# Fitting a Minibinder to the Sheet of a DUF4446 Protein

A β-sheet with exposed nonpolar side chains poses a packing problem: a binder must cover them closely while accommodating the polar groups among them. Here the sheet belongs to a DUF4446 domain-containing protein from Mediterraneibacter butyricigenes, and a 66-residue minibinder meets it with helices 1 and 3. All structures and outcomes are computed predictions, untested by experiment.

Target sequence: MRGKDGKTLEESILMRFEDIEALKNVAKQNRQDIKQLNKVLADNFQKIGIVKYDAFHEMGGNLSFALTMLDGNNNGWIINAMHSREGCYTYIKEIVNGESYIELAEEEAESLDRAIYQEAYGLEVEEPVKKESKGKRENKKGKEN

Starting binder, the first lead: DDDDEDEEFIDEVIEAIIAAVLLSGGNPELAQELFSSVPKENFSPEQIEFYEEIAESVVRILARRQ

Backbone model:
Amino acid sequence: MRGKDGKTLEESILMRFEDIEALKNVAKQNRQDIKQLNKVLADNFQKIGIVKYDAFHEMGGNLSFALTMLDGNNNGWIINAMHSREGCYTYIKEIVNGESYIELAEEEAESLDRAIYQEAYGLEVEEPVKKESKGKRENKKGKEN
Amino acid sequence: DDDDEDEEFIDEVIEAIIAAVLLSGGNPELAQELFSSVPKENFSPEQIEFYEEIAESVVRILARRQ
């Protein structure tokens, strides 16, 4: 309505400030709810690191992957799925407090690092990982011959 | 030529693992159900075998962590 006298206009302004305070309270509650949801998610394997790579240099693409999943205490696992023309090999290594008792391959270690530090998920997963240590195929090579 | 199909398949496997582990809360029976619910009509027989081997490995590890 019109505020012909200054008191009515002042009351209208004060109601706006009350509305603003109500909105602030809703925003505060939303922030608290988000924090609570994040706590629930921390008990799940929400920390994820992914490295796609070419395990055998035969495939023409990155068809192998190392996937690390950790909870909020850095406990979890690394799945290394190695895809070749001869078949697929899956290896799983446990992670306790951010560390492995078993030595990690380069791609596994990188996936763990990405999970611990929560780096940008989609960008780093899509880049191929160059293998700098060529002798790291300990999973089967010497026994085949 | 076939590289796009293989890369898409690998992405689907990774997403299936992540979804199964997260949505199951680490429960091996729920994880198994989630793996089984993934649409597989576009998977080749070899891809189905690979997928099921990974799913079994994941479910086994979840069961051991119980």

Each mutant is made from the current lead and compared with it. Replacements are always in the binder.

## 1. Ile10Val

Ile10Val is predicted to bind about as well as the current lead. Both side chains pack from helix 1 against target Leu63 and Phe65, so the extra carbon of isoleucine appears dispensable. The lead is unchanged.

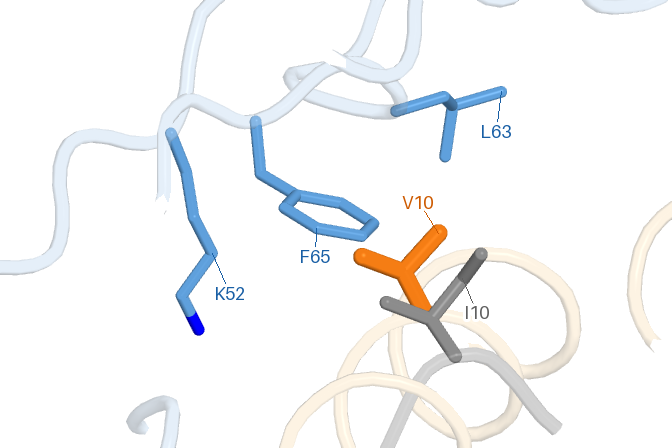
Ile10Val near target Lys52, Leu63 and Phe65, with the old side chain gray, the new one orange and target residues blue. Throughout, dashed lines are the polar contacts of just the one model drawn; the text goes by what most predictions agree on, which may be fewer bonds.

## 2. Asp6Leu/Glu53Trp/Val58Phe

The predicted effect of Asp6Leu/Glu53Trp/Val58Phe is to reduce target engagement. Position 6 in helix 1 still meets target Leu63. In helix 3, Trp53 rests on target Thr90, which glutamate only grazed, and Phe58 reaches target Ile79 as well as Trp77. However, binder Val13 loses target Phe65. The added bulk may disturb the fit, though no single replacement can be blamed.

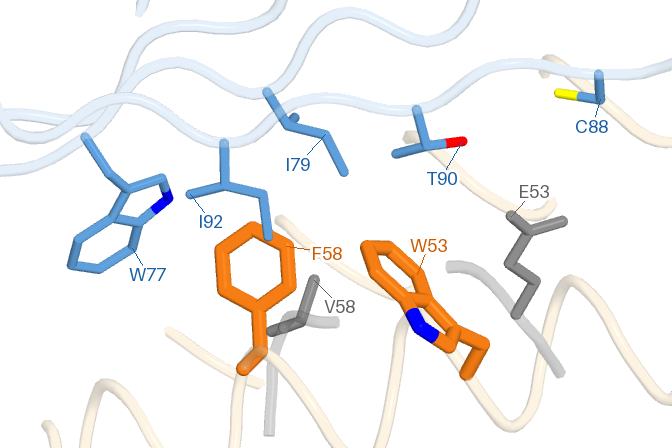
Val58Phe and Glu53Trp near target Trp77, Ile79 and Thr90.

## 3. Glu53Ala

By the model's reckoning, Glu53Ala is as good a binder as the current lead. The helix 3 glutamate only brushes target Cys88 and Thr90, so losing those contacts probably costs little. The lead keeps Glu53.

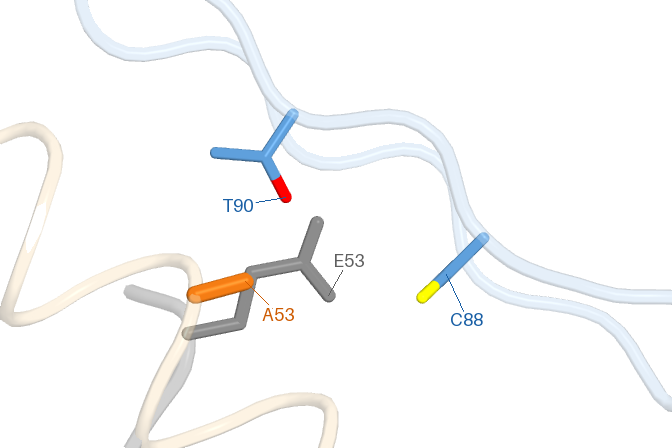
Glu53Ala beside target Cys88 and Thr90.

## 4. Arg65Val

Checked computationally, Arg65Val looks like an even trade. Arginine, at the end of helix 3, lies against target Phe45, whereas valine merely grazes target Glu94. The binder shifts and its Ile54 gains target Thr90, perhaps compensating. The lead stands.

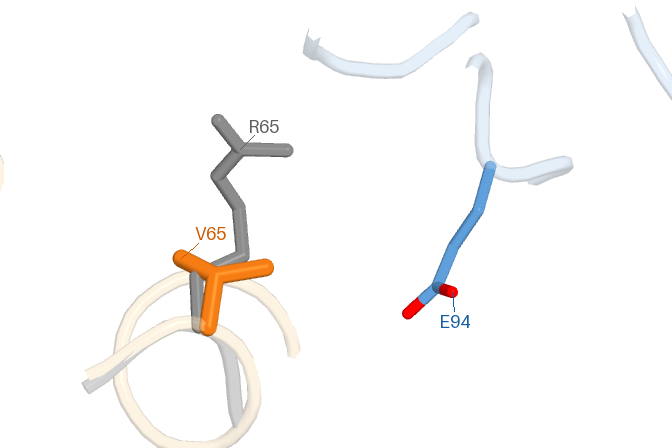
Arg65Val near target Glu94, with the old binder laid onto the new pose.

## 5. Ile54Val

For Ile54Val, predicted binding is about the same. The shorter helix 3 side chain leaves target Phe65 and skims Ala81 and Thr90. Binder Ile61 and Arg65 lose packing, but binder Phe50 reaches target Phe65, Ile14 reaches target Leu67, and Glu7 forms a salt bridge with target Lys52. These changes may cancel, and Ile54 stays.

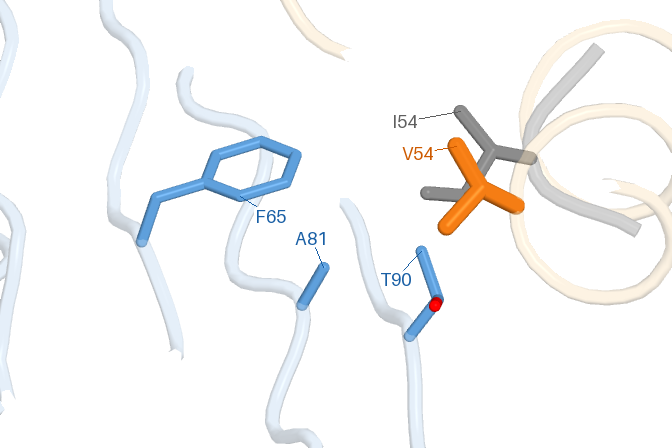
Ile54Val among target Phe65, Ala81 and Thr90.

## 6. Asp6Arg/Leu22Phe/Phe50Gln

With Asp6Arg/Leu22Phe/Phe50Gln, modelled engagement falls. The binder shifts, though position 6 keeps target Leu63. Position 22 in helix 1 retains target Phe45 but trades Met69 for Ile48. In helix 3, Phe50 packs against target Ala81 and Cys88, whereas polar Gln50 only brushes His83 and Cys88. Losing the ring is one plausible cause.

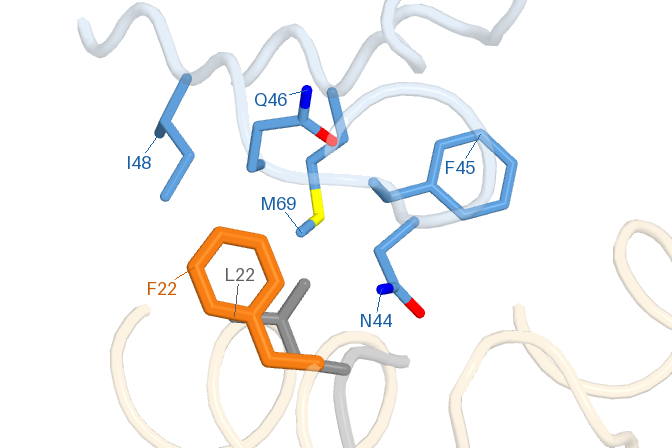
Leu22Phe near target Phe45, Ile48 and Met69.

## 7. Ile54Asp

The model rates Ile54Asp a far weaker binder than the current lead. Aspartate gives up target Phe65 and scarcely reaches Cys88 and Thr90. The binder shifts, gaining packing through Val58 and Leu62 while its Val21 loses target Trp77. Valine also leaves Phe65 yet is tolerated, so the likelier problem is a carboxylate deprived of water in nonpolar surroundings.

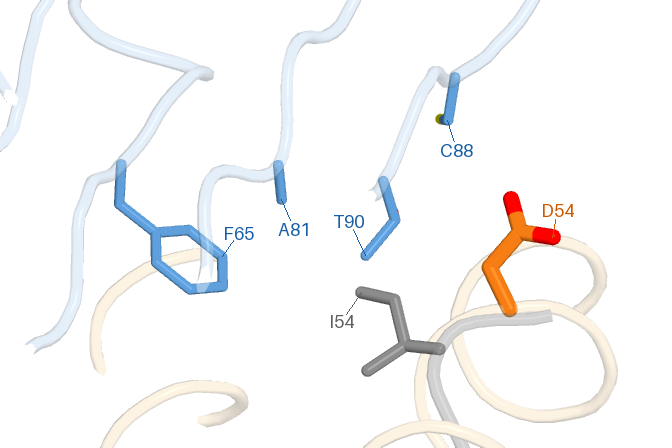
Ile54Asp among target Phe65, Cys88 and Thr90.

## 8. Glu7Ala/Leu22Tyr/Phe50Ile

In silico, Glu7Ala/Leu22Tyr/Phe50Ile looks like a step down. Ala7 in helix 1 drops faint contacts with the target's Gly61–Leu63 loop. Tyr22 keeps target Phe45 but loses Met69, and Ile50 exchanges target Ala81 and Cys88 for His83. Binder Arg65 also moves from target Phe45 to Trp77. Poorer packing at 22 or 50 could be responsible.

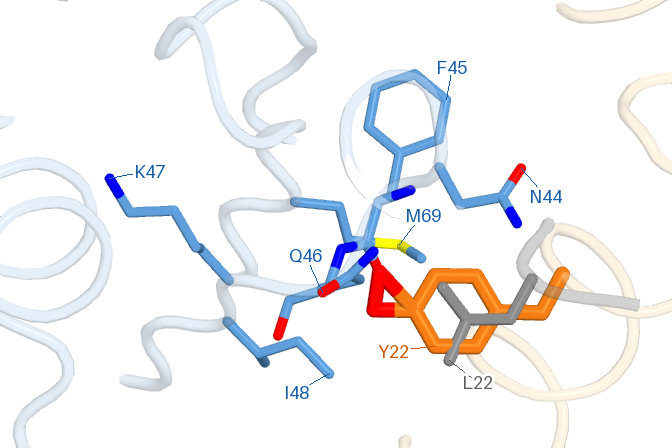
Leu22Tyr near target Phe45 and Met69.

## 9. Asp6Glu/Ile14Leu/Phe50Asp

Asp6Glu/Ile14Leu/Phe50Asp is expected to bind less well. Glu6 keeps target Leu63, while Leu14 in helix 1 retains target Ile50 and Phe65 and trades Lys52 for Leu67. Asp50 meets only target His83. As the binder shifts, its Ile54 and Ser57 gain packing and its Ile61 and Arg65 lose some. Exchanging a ring for a charge is the most drastic change, but it is not isolated.

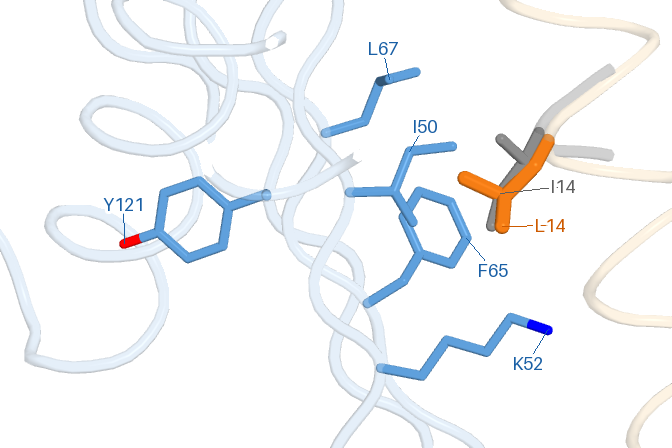
Ile14Leu among target Ile50, Lys52, Phe65 and Leu67.

## 10. Phe50Leu

Phe50Leu lowers computed engagement relative to the current lead. Leucine keeps target Cys88 but exchanges Ala81 for His83. This single replacement suggests that nonpolar character is insufficient here, and that the broad, flat ring fits the sheet better. The inference agrees with the glutamine, isoleucine and aspartate mutants.

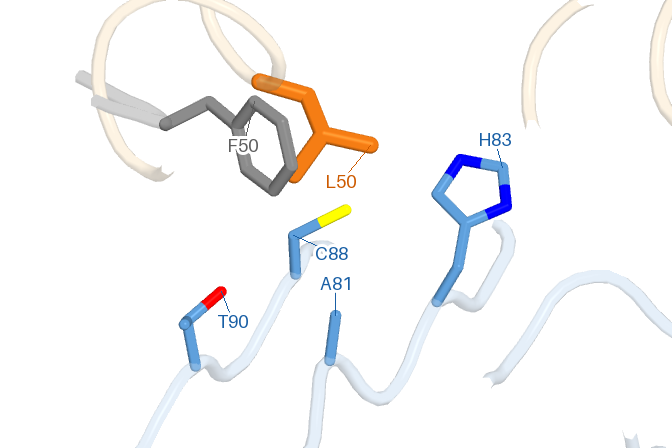
Phe50Leu near target Ala81, His83 and Cys88.

## 11. Arg60Glu/Ile61Ala/Arg65His

By the model's estimate, Arg60Glu/Ile61Ala/Arg65His is a stronger binder, and it becomes the current lead. All three positions lie in helix 3. Neither residue at 60 makes steady contact, and Ala61 still meets target Trp77 and Ile92. His65 keeps target Phe45, adds Asn75, and both packs against and hydrogen-bonds to Asp71. Binder Ser57 and Leu62 gain target Ile92 and Phe45, respectively. Alanine may let the helix settle closer while histidine suits the polar edge, but their contributions cannot be separated.

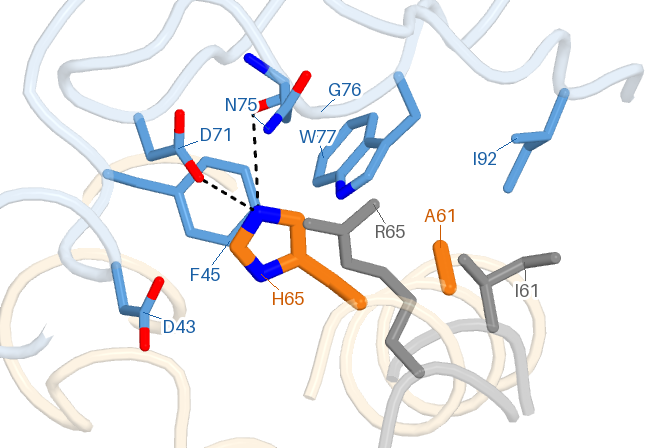
Arg65His and Ile61Ala near target Phe45, Asp71, Asn75, Trp77 and Ile92.

## 12. Asp6Tyr/Ile18Ala/Ile54Thr

Assessed computationally, Asp6Tyr/Ile18Ala/Ile54Thr looks like a large loss. Tyr6 keeps target Leu63, but Ala18 in helix 1 loses target Leu67 and hardly reaches Ile48. Thr54 gives up target Phe65 and Ile79, only grazing Thr90, and binder Ser57 loses target Ile92. New contacts from binder Ile10 and Leu22 apparently cannot offset thinner packing under both helices.

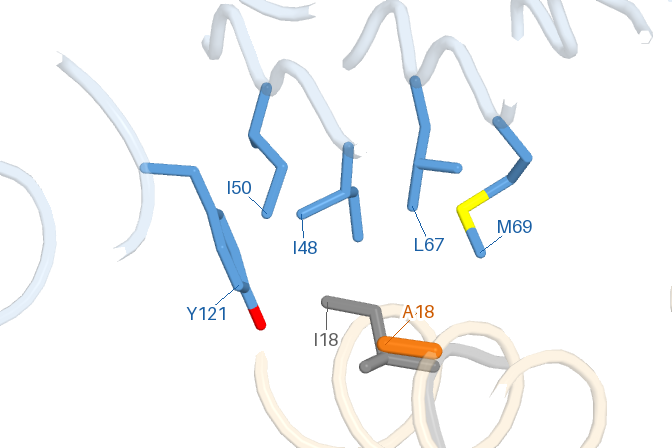
Ile18Ala near target Ile48 and Leu67.

## 13. Ile17Ala

Ile17Ala is predicted to bind better, and it becomes the current lead. Isoleucine packs from helix 1 against target Phe65 and Leu67, while alanine only brushes Leu67. Binder Val58 also loses target Trp77, but binder Ile18, Phe50 and Glu53 gain target Met69, Phe65 and Thr90, respectively. Removing bulk may allow both helices to seat more favorably.

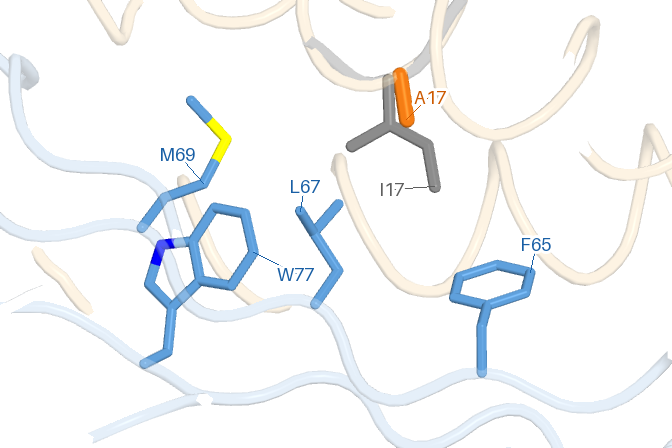
Ile17Ala beside target Phe65 and Leu67.

## 14. Ser57Ala

The modelled effect of Ser57Ala is to leave engagement comparable. Serine in helix 3 packs against target Ile79 and hydrogen-bonds to Thr90; alanine packs against both, and binder Glu53 gains target Cys88. A hydrogen bond must compete with water, so packing may be a fair substitute. The lead keeps Ser57.

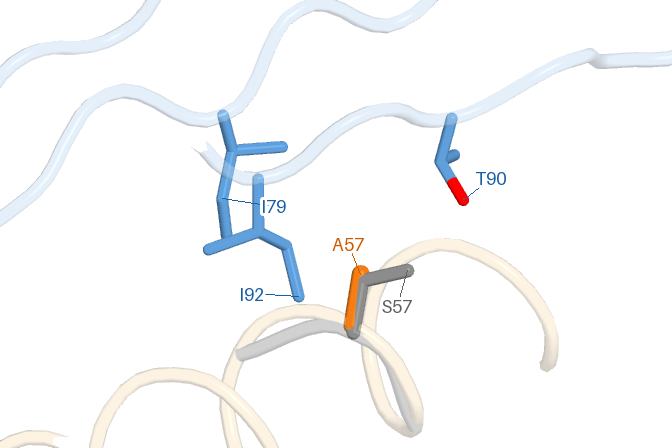
Ser57Ala near target Ile79 and Thr90.

## 15. Asp6Glu/Ile10Val/Ser57Ala

The model judges Asp6Glu/Ile10Val/Ser57Ala about equal to the current lead. Glu6 keeps target Leu63, and Val10 keeps Leu63 and Phe65. Ala57 again exchanges its hydrogen bond to target Thr90 for packing. These conservative replacements largely preserve the interface and are not carried forward.

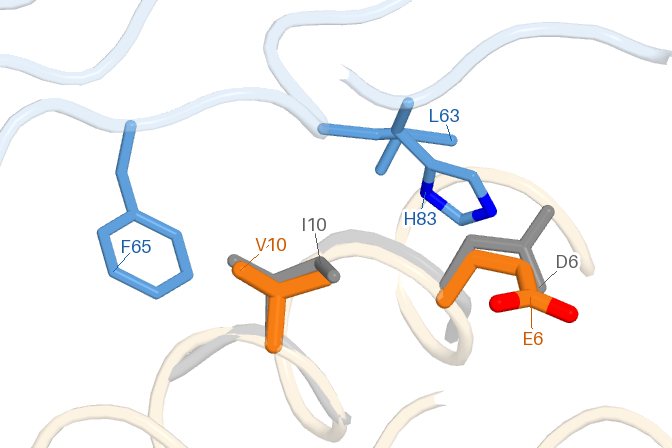
Ile10Val and Asp6Glu near target Leu63 and Phe65.

## 16. Ile54Lys

In silico, Ile54Lys looks like a severe downgrade. The binder adopts a different pose, in which lysine leaves target Phe65 and forms a salt bridge with Glu86. Together with the aspartate mutant, this suggests that the original site accommodates neither charge.

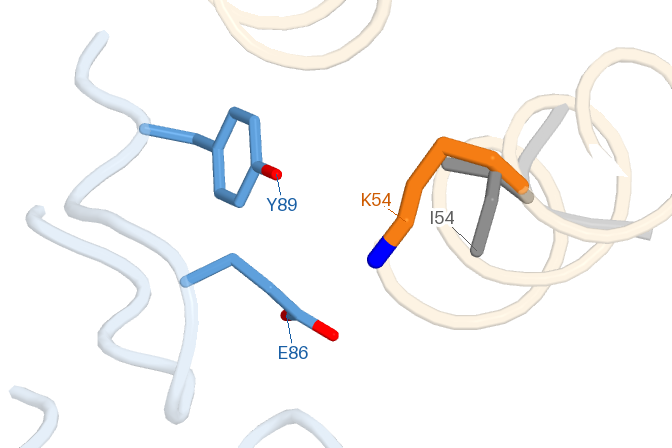
Ile54Lys near target Glu86 and Tyr89, with the old binder laid onto the new pose.

## What the target asks of a binder

The best design carries Ile17Ala/Arg60Glu/Ile61Ala/Arg65His. It is predicted to bind far better than the starting design, with a confidently modelled interface.

Final sequence: DDDDEDEEFIDEVIEAAIAAVLLSGGNPELAQELFSSVPKENFSPEQIEFYEEIAESVVEALARHQ

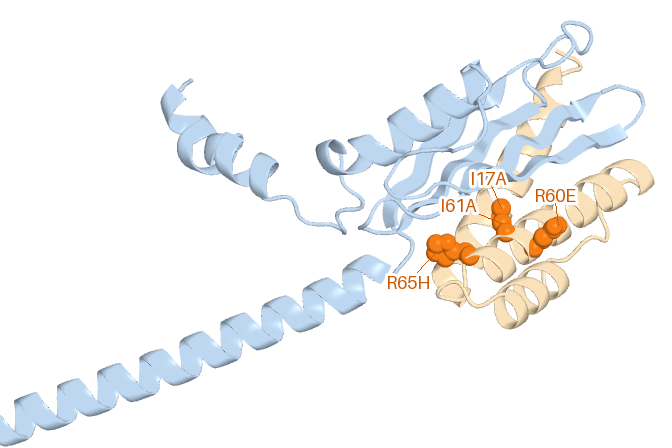
The final complex, with the target pale blue, the binder pale orange and side chains that differ from the start as orange spheres.

The predictions favor an aliphatic face on helix 1. Binder Ile10, Ile14, Ile18, Val21 and Leu22 cover the target's nonpolar surface from Leu63 and Phe65 across to Met69 and Phe45, while binder Asp11 pairs with target Lys52. Valine also serves at 10, and alanine is preferred to isoleucine at 17.

On helix 3, they favor phenylalanine at 50, against target Phe65, His83 and Cys88, and isoleucine or valine at 54. Position 57 accepts serine or alanine. Glu60, Ala61 and His65 are favored as a group, meeting target Ile92, Trp77, Phe45 and Asn75, although the hydrogen bond to Asp71 is not seen in the final model.

Above all, the predictions argue against charge at 54 and against losing the ring at 50. Aromatics at 22, added bulk at 53 and 58, and alanine at 18 also warrant caution, though each appears only alongside other replacements.